# Minibinder substitutions against a bacterial GAF domain

The target is the GAF domain of the phosphoenolpyruvate-dependent phosphotransferase system from Escherichia coli.

Target sequence: MLTRLREIVEKVASAPRLNEALNILVTDICLAMDTEVCSVYLADHDRRCYYLMATRGLKKPRGRTVTLAFDEGIVGLVGRLAEPINLADAQKHPSFKYIPSVKEERFRAFLGVPIIQRRQLLGVLVV

Starting binder sequence: SLDEQYQEAKPGIRKFLSIFEETEDVEEIEDRAFEIIDENPDNKNLHVILMVLLFLLEIFANR

The predicted pose of the binder on its target:
């Protein structure tokens, strides 16, 4: 029944580095949900920003770190509210932040899910 | 460093993998994942990976 998930977990367990593990996850979420984009942002509470750690579907400049401030964009709003945000048209949202390097503005639907454990925000999953 | 924490996360990920040999009950798999998280309270990379895997579990369980 859960053969596909078991295979995904095995791939993740065999990944040599964190970014490769996260890339497996975003790729397989896209396949499972039949969506064009999935991204994982990890929170850095010392610098008060999110790092885009893995993405499928966004164009990430090679060798460049993409960051968002905690108060920036809909990702920042997801983190501040600590609740899922589901929008049919994210570009019309007042908190929308255009990120030219990833061309996020081409995607209208947005589902942001905070990754929280023990009352600590670890990151944001965007589908 | 994040990569050092990731190497420490691998045993927890493999423990999660072994649960699929013991059960197909979604709620039990989720409970066991949270037990693994509780056993490794300082390993944030393990926590992120398991939480995303639980998200995938819900997707597959609802299909």
């Amino acid at each position: 029944m859960l053969t596909r998930l078991r295979e995904i977990v095995e791939k993740v367990a065999s990944a040599p580095r964190l970014n490769e593990a996260l890339n497996i996850l975003v790729t397989d979420i896209c396949l499972a949900m039949d969506t064009e984009v999935c991204s994982v942002y990890l929170a850095d509470h010392d610098r008060r920003c999110y790092y885009l750690m893995a993405t499928r579907g966004l164009k990430k400049p090679r060798g460049r770190t993409v960051t968002l401030a905690f108060d920036e964009g809909i990702v920042g709003l997801v983190g501040r509210l600590a609740e899922p945000i589901n929008l049919a048209d994210a570009q019309k949202h007042p908190s929308f932040k255009y990120i030219p390097s990833v061309k996020e503005e081409r995607f209208r639907a947005f589902l942001g899910v905070p990754i929280i454990q023990r009352r600590q925000l670890l990151g944001v999953l965007v589908v | 460093s994040l990569d050092e924490q990731y190497q420490e996360a691998k045993p927890g990920i493999r423990k999660f993998l072994s649960i699929f040999e013991e059960t197909e009950d979604v709620e039990e798999i989720e409970d066991r994942a949270f037990e693994i998280i509780d056993e490794n309270p300082d390993n944030k990379n393990l926590h992120v990976i398991l939480m995303v895997l639980l998200f995938l579990l819900e997707i597959f369980a609802n299909r």

All structures and outcomes here are computational predictions of the binding interface, not measurements.

## Helix contacts with the target's nonpolar surface

Problem: What do E24R, V52F and L53S do to the starting binder?

Solution: The modelled interface deteriorates, so the start remains the current lead. On binder helix 3, F52 reaches beyond target L25 to L22, V40, I115 and L125, but S53 largely gives up leucine's hold on target V9 and L25. Loop residue R24 rests against target L2. Serine may be too small and polar here, or phenylalanine too bulky; this mutant cannot separate the two.

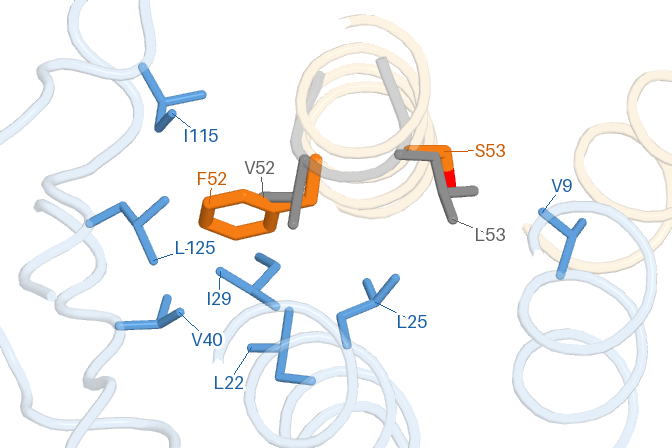
V52F and L53S, with old side chains in gray, new ones in orange, and target residues including V9, L25 and V40 in blue. Throughout, dashed lines are the polar contacts of just the one model drawn; the text follows the consensus of the predictions, so the two can differ.

Problem: How does binder helix 1 respond to K10F, L17Y and F20E?

Solution: The combination is computed to be unfavorable. Originally, binder K10 hydrogen-bonds to the backbone of target A15, while L17 and F20 cover target R6 and V9. The mutant adopts a different pose, with these positions near target P84 and I116. Losing the hydrogen bond and charging a largely nonpolar contact may undermine the original placement.

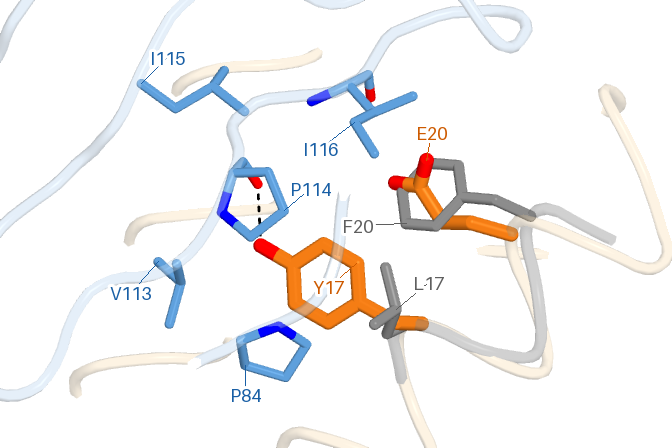
L17Y and F20E near target P84, P114 and I116, with the old binder laid onto the new pose.

Problem: What follows from the aromatic substitutions Y6F, I13F and I59Y?

Solution: The prediction hardly moves, and none is kept. Binder F6 retains the ring contacts around target P16 but lacks the hydroxyl for hydrogen bonding to the V12 and A15 backbone. Despite their size, F13 and Y59 meet the same target residues as before: V12 and A13, and M33, respectively.

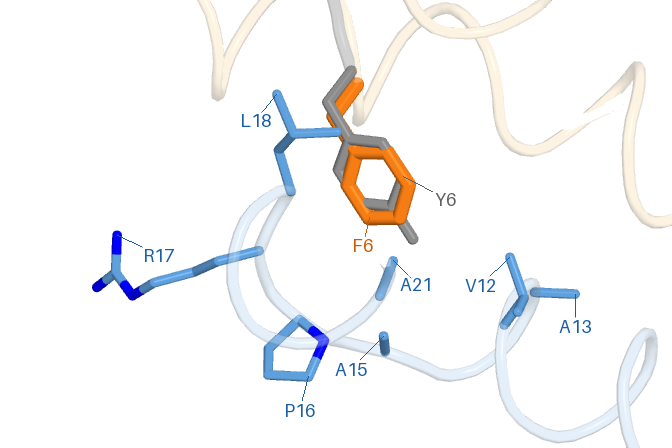
Y6F beside target V12, A15, P16 and L18.

Problem: How do D38E, V52L and R63Q fare together?

Solution: The modelled interface improves, making this mutant the current lead. Binder L52 keeps target L25 and adds V40 and L125. Q63 hydrogen-bonds to the backbone of target A32, where arginine had no lasting partner, while position 38 loses its salt bridge to target R118. Fuller nonpolar packing and the new hydrogen bond plausibly outweigh that loss, though neither is tested alone.

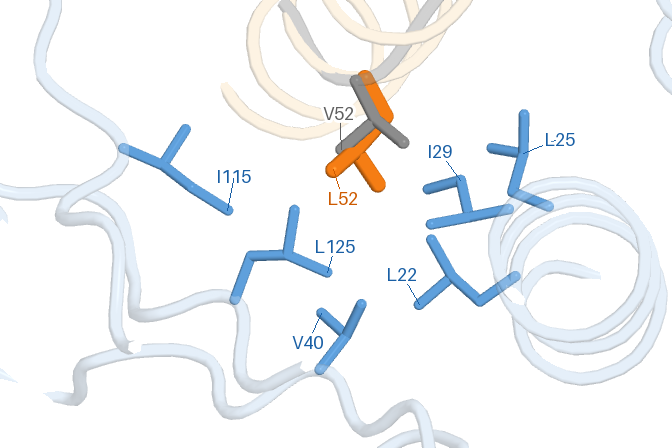
V52L among target L25, V40 and L125.

## The aromatic side chains of helix 1

Problem: What happens when Y6F accompanies I37V and V48I?

Solution: The effect is computed to be about neutral, so the lead stands. Binder F6 again forfeits the backbone hydrogen bonds while keeping its ring contacts. V37 on helix 2 touches target R118 as well as Q117, and I48 on helix 3 stays against target L42 and L122. Both Y6F mutants suggest that the hydroxyl is dispensable.

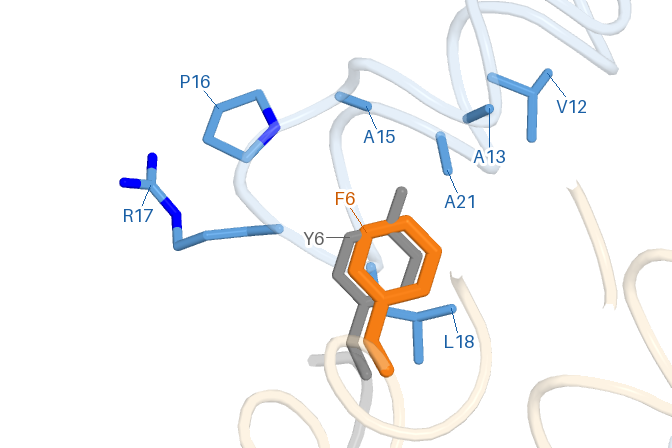
Y6F with target A15, P16, R17 and A21.

Problem: What does F20V do alone?

Solution: The modelled interface holds level, and F20 stays. The binder's phenylalanine spans target L2, L5, R6 and V9, whereas valine reaches only L5 and R6. The ring's wider coverage apparently adds little, or is offset by new contacts such as binder E21 against target R6.

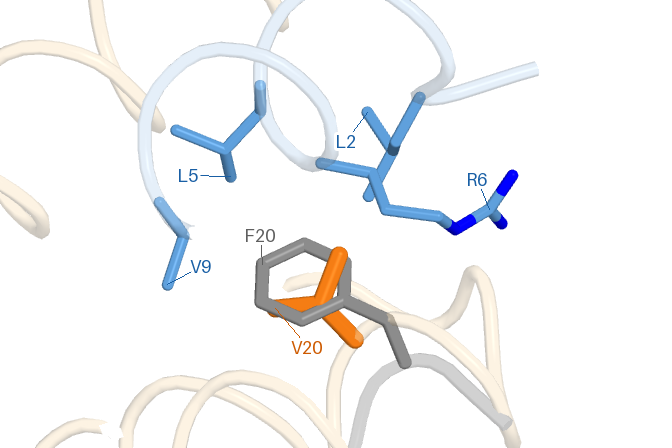
F20V facing target L2, L5, R6 and V9.

## Helix 3 and its neighbors

Problem: How does L56A affect the interface?

Solution: This substitution is computed to be unfavorable and is dropped. Binder L56 nestles against target I8, D28 and I29, but alanine only grazes L5 and I29. With no other substitution present, the likely cause is the loss of nonpolar bulk against the target's helices.

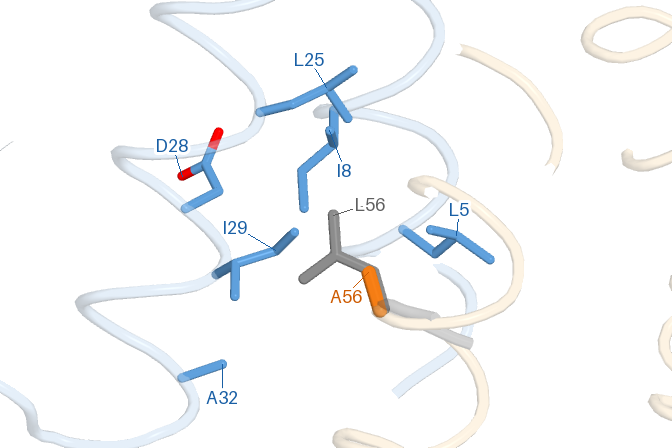
L56A amid target L5, I8, D28 and I29.

Problem: What comes of D3E, L52M and I59V?

Solution: The modelled interface improves slightly, and all three enter the current lead. Binder E3 preserves aspartate's contact with target R17 and hydrogen bond to the L18 backbone. M52 keeps target L25 and V40 but loses L125, and V59 still meets target A32 and M33. These contacts do not explain the gain, although helix 3 may settle more closely, as binder V48, F55 and F60 pick up target I115, V127 and M1, respectively.

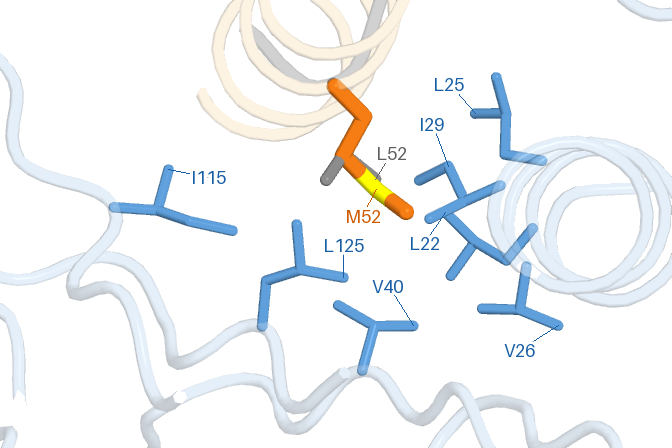
L52M surrounded by target L25, V40 and L125.

Problem: Where do F20V, F34Q and E38D leave the design?

Solution: The computed result is much the same, and the lead is retained. Binder V20 lets go of target L5 and V9 but hydrogen-bonds through its backbone to R6. On helix 2, Q34 merely brushes target Q117, and the shorter D38 loses the salt bridge that E38 makes with target R118 in the current lead. That bridge seems not to be decisive.

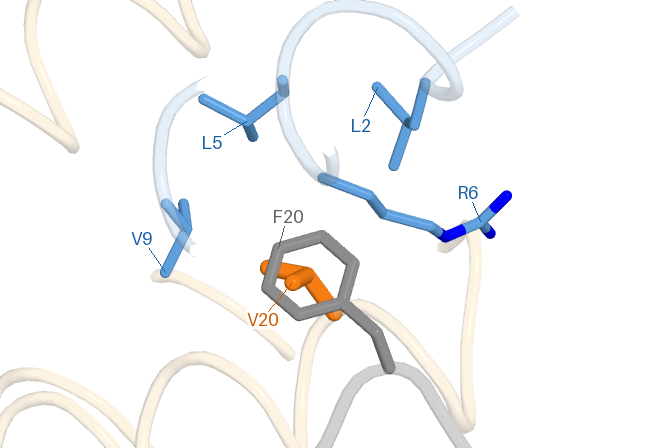
F20V alongside target L5, R6 and V9.

Problem: How does helix 3 take N45I, M52G and L56V?

Solution: The modelled interface deteriorates, so none carries forward. Binder I45 touches target L18 as asparagine did. G52 has no side chain to replace methionine against target L25 and V40, and V56 exchanges target I8 and D28 for L5 while keeping I29. Lost bulk is a plausible cause, consistent with L56A, and glycine also tends to destabilize helices.

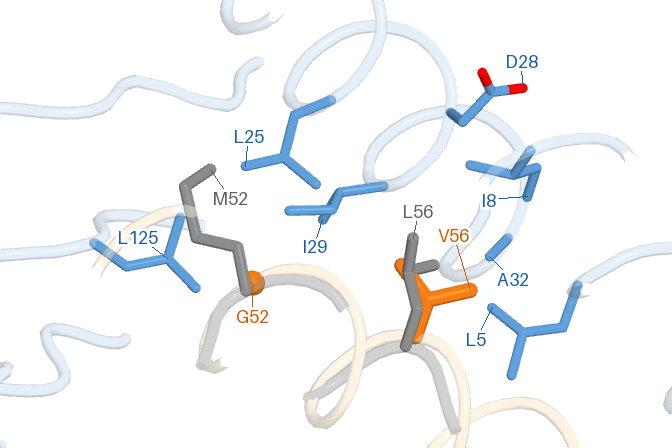
M52G and L56V opposite target I8, L25 and I29.

## The target's first helix and the strand around Q117

Problem: What is the effect of I13F, F20T and E24Y?

Solution: Together they are computed to be unfavorable, leaving the lead in place. Binder F13 and Y24 keep their predecessors' partners. T20 hydrogen-bonds through its backbone to target R6 but no longer covers L5, R6 and V9, and binder Y6 slips off target A15 and P16. Since valine is tolerated at position 20, threonine's polarity or the accompanying substitutions are likelier causes than its size.

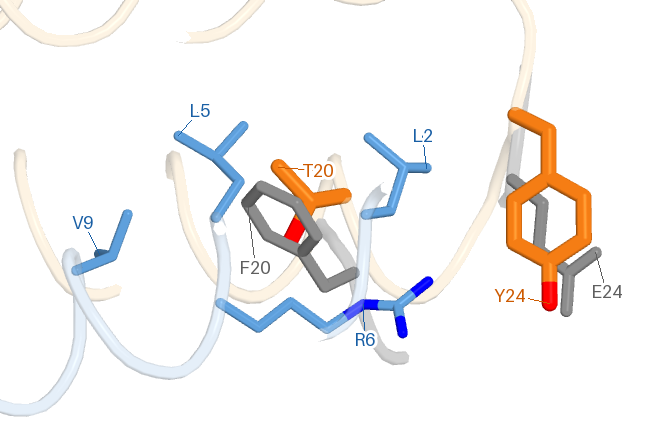
F20T and E24Y near target L2, L5 and R6.

Problem: What does M51S do by itself?

Solution: The modelled interface improves, and S51 joins the current lead. On binder helix 3, methionine lies against target I115 and I116, whereas serine hydrogen-bonds to Q117. Binder I37, E38 and P41 also gain contact with target R118. A small polar side chain may both satisfy the glutamine and let the binder approach the adjoining loop.

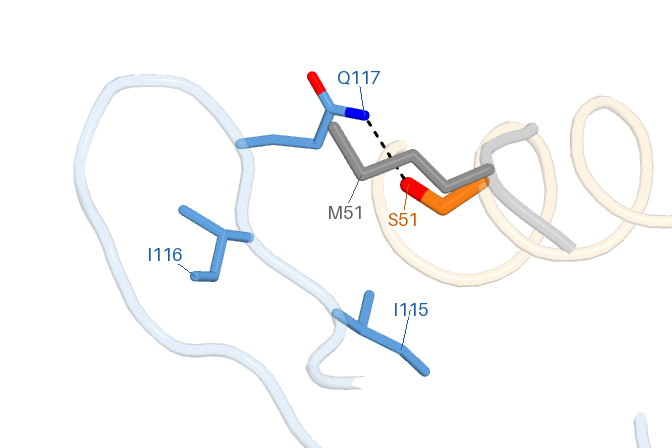
M51S beside target I115, I116 and Q117.

Problem: How do E3D, L17D and F20L compare with the current lead?

Solution: They are computed to be roughly neutral and are not adopted. Binder D3 keeps glutamate's contacts, and L20 holds target L5 and R6 but not V9. D17 still touches target V9 and forms a salt bridge with R6, yet sits close to the negatively charged E10. Attraction and repulsion may cancel.

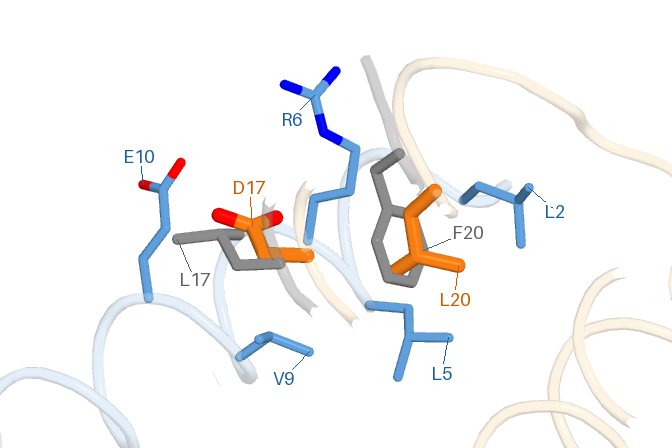
L17D and F20L with target L5, R6, V9 and E10.

Problem: What does F20V do with S51 in place?

Solution: The modelled interface is about as favorable as before, so F20 remains. Valine releases target L5 and V9 but stays against R6, adding a hydrogen bond from its own backbone. A new salt bridge between binder E24 and target R6 may help compensate.

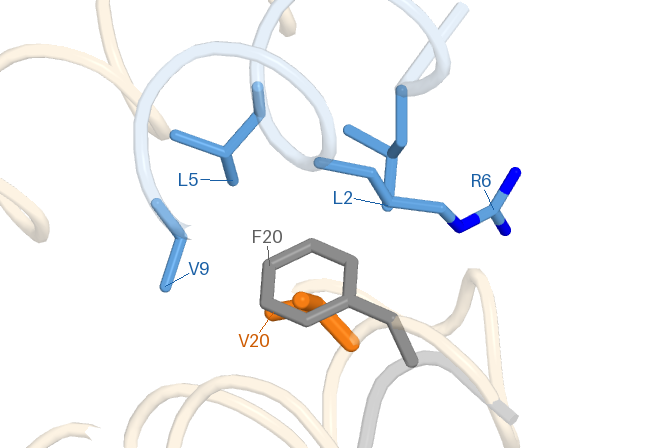
F20V next to target L2, L5, R6 and V9.

## The whole interface

The best design carries D3E, D38E, M51S, V52M, I59V and R63Q, and its confidently modelled interface improves greatly on the start.

Final binder sequence: SLEEQYQEAKPGIRKFLSIFEETEDVEEIEDRAFEIIEENPDNKNLHVILSMLLFLLEVFANQ

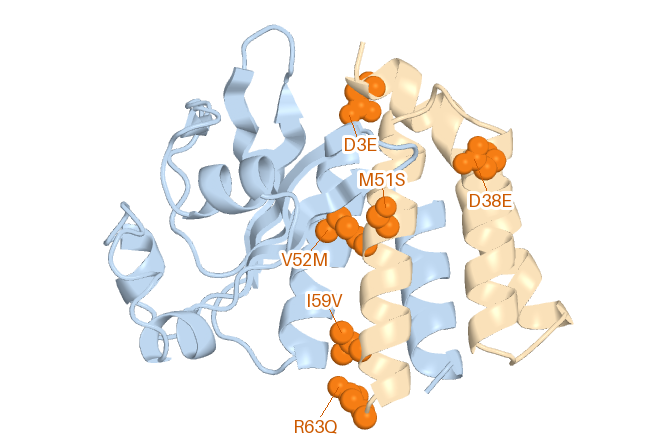
The final complex, with the target in pale blue, the binder in pale orange, and side chains that differ from the start as orange spheres.

The predictions favor a nonpolar face on binder helix 3: leucine at 56 against target I8 and I29, methionine or leucine at 52 against target L25 and V40, and L53, F55 and F60 around them. Position 51 does better with serine, which hydrogen-bonds to target Q117, than with methionine. Glutamine at 63 offers a hydrogen bond to the backbone of target A32, though its separate contribution is unknown.

On helix 1, the favored models keep an acidic residue at 3, an aromatic ring at 6 and lysine at 10 along target A15 to L18. Position 20 accepts phenylalanine, leucine or valine.

The predictions argue most directly against alanine at binder position 56. With less certainty, because these appear only in combinations, they also discourage glycine or phenylalanine at 52, serine at 53, and threonine or glutamate at 20.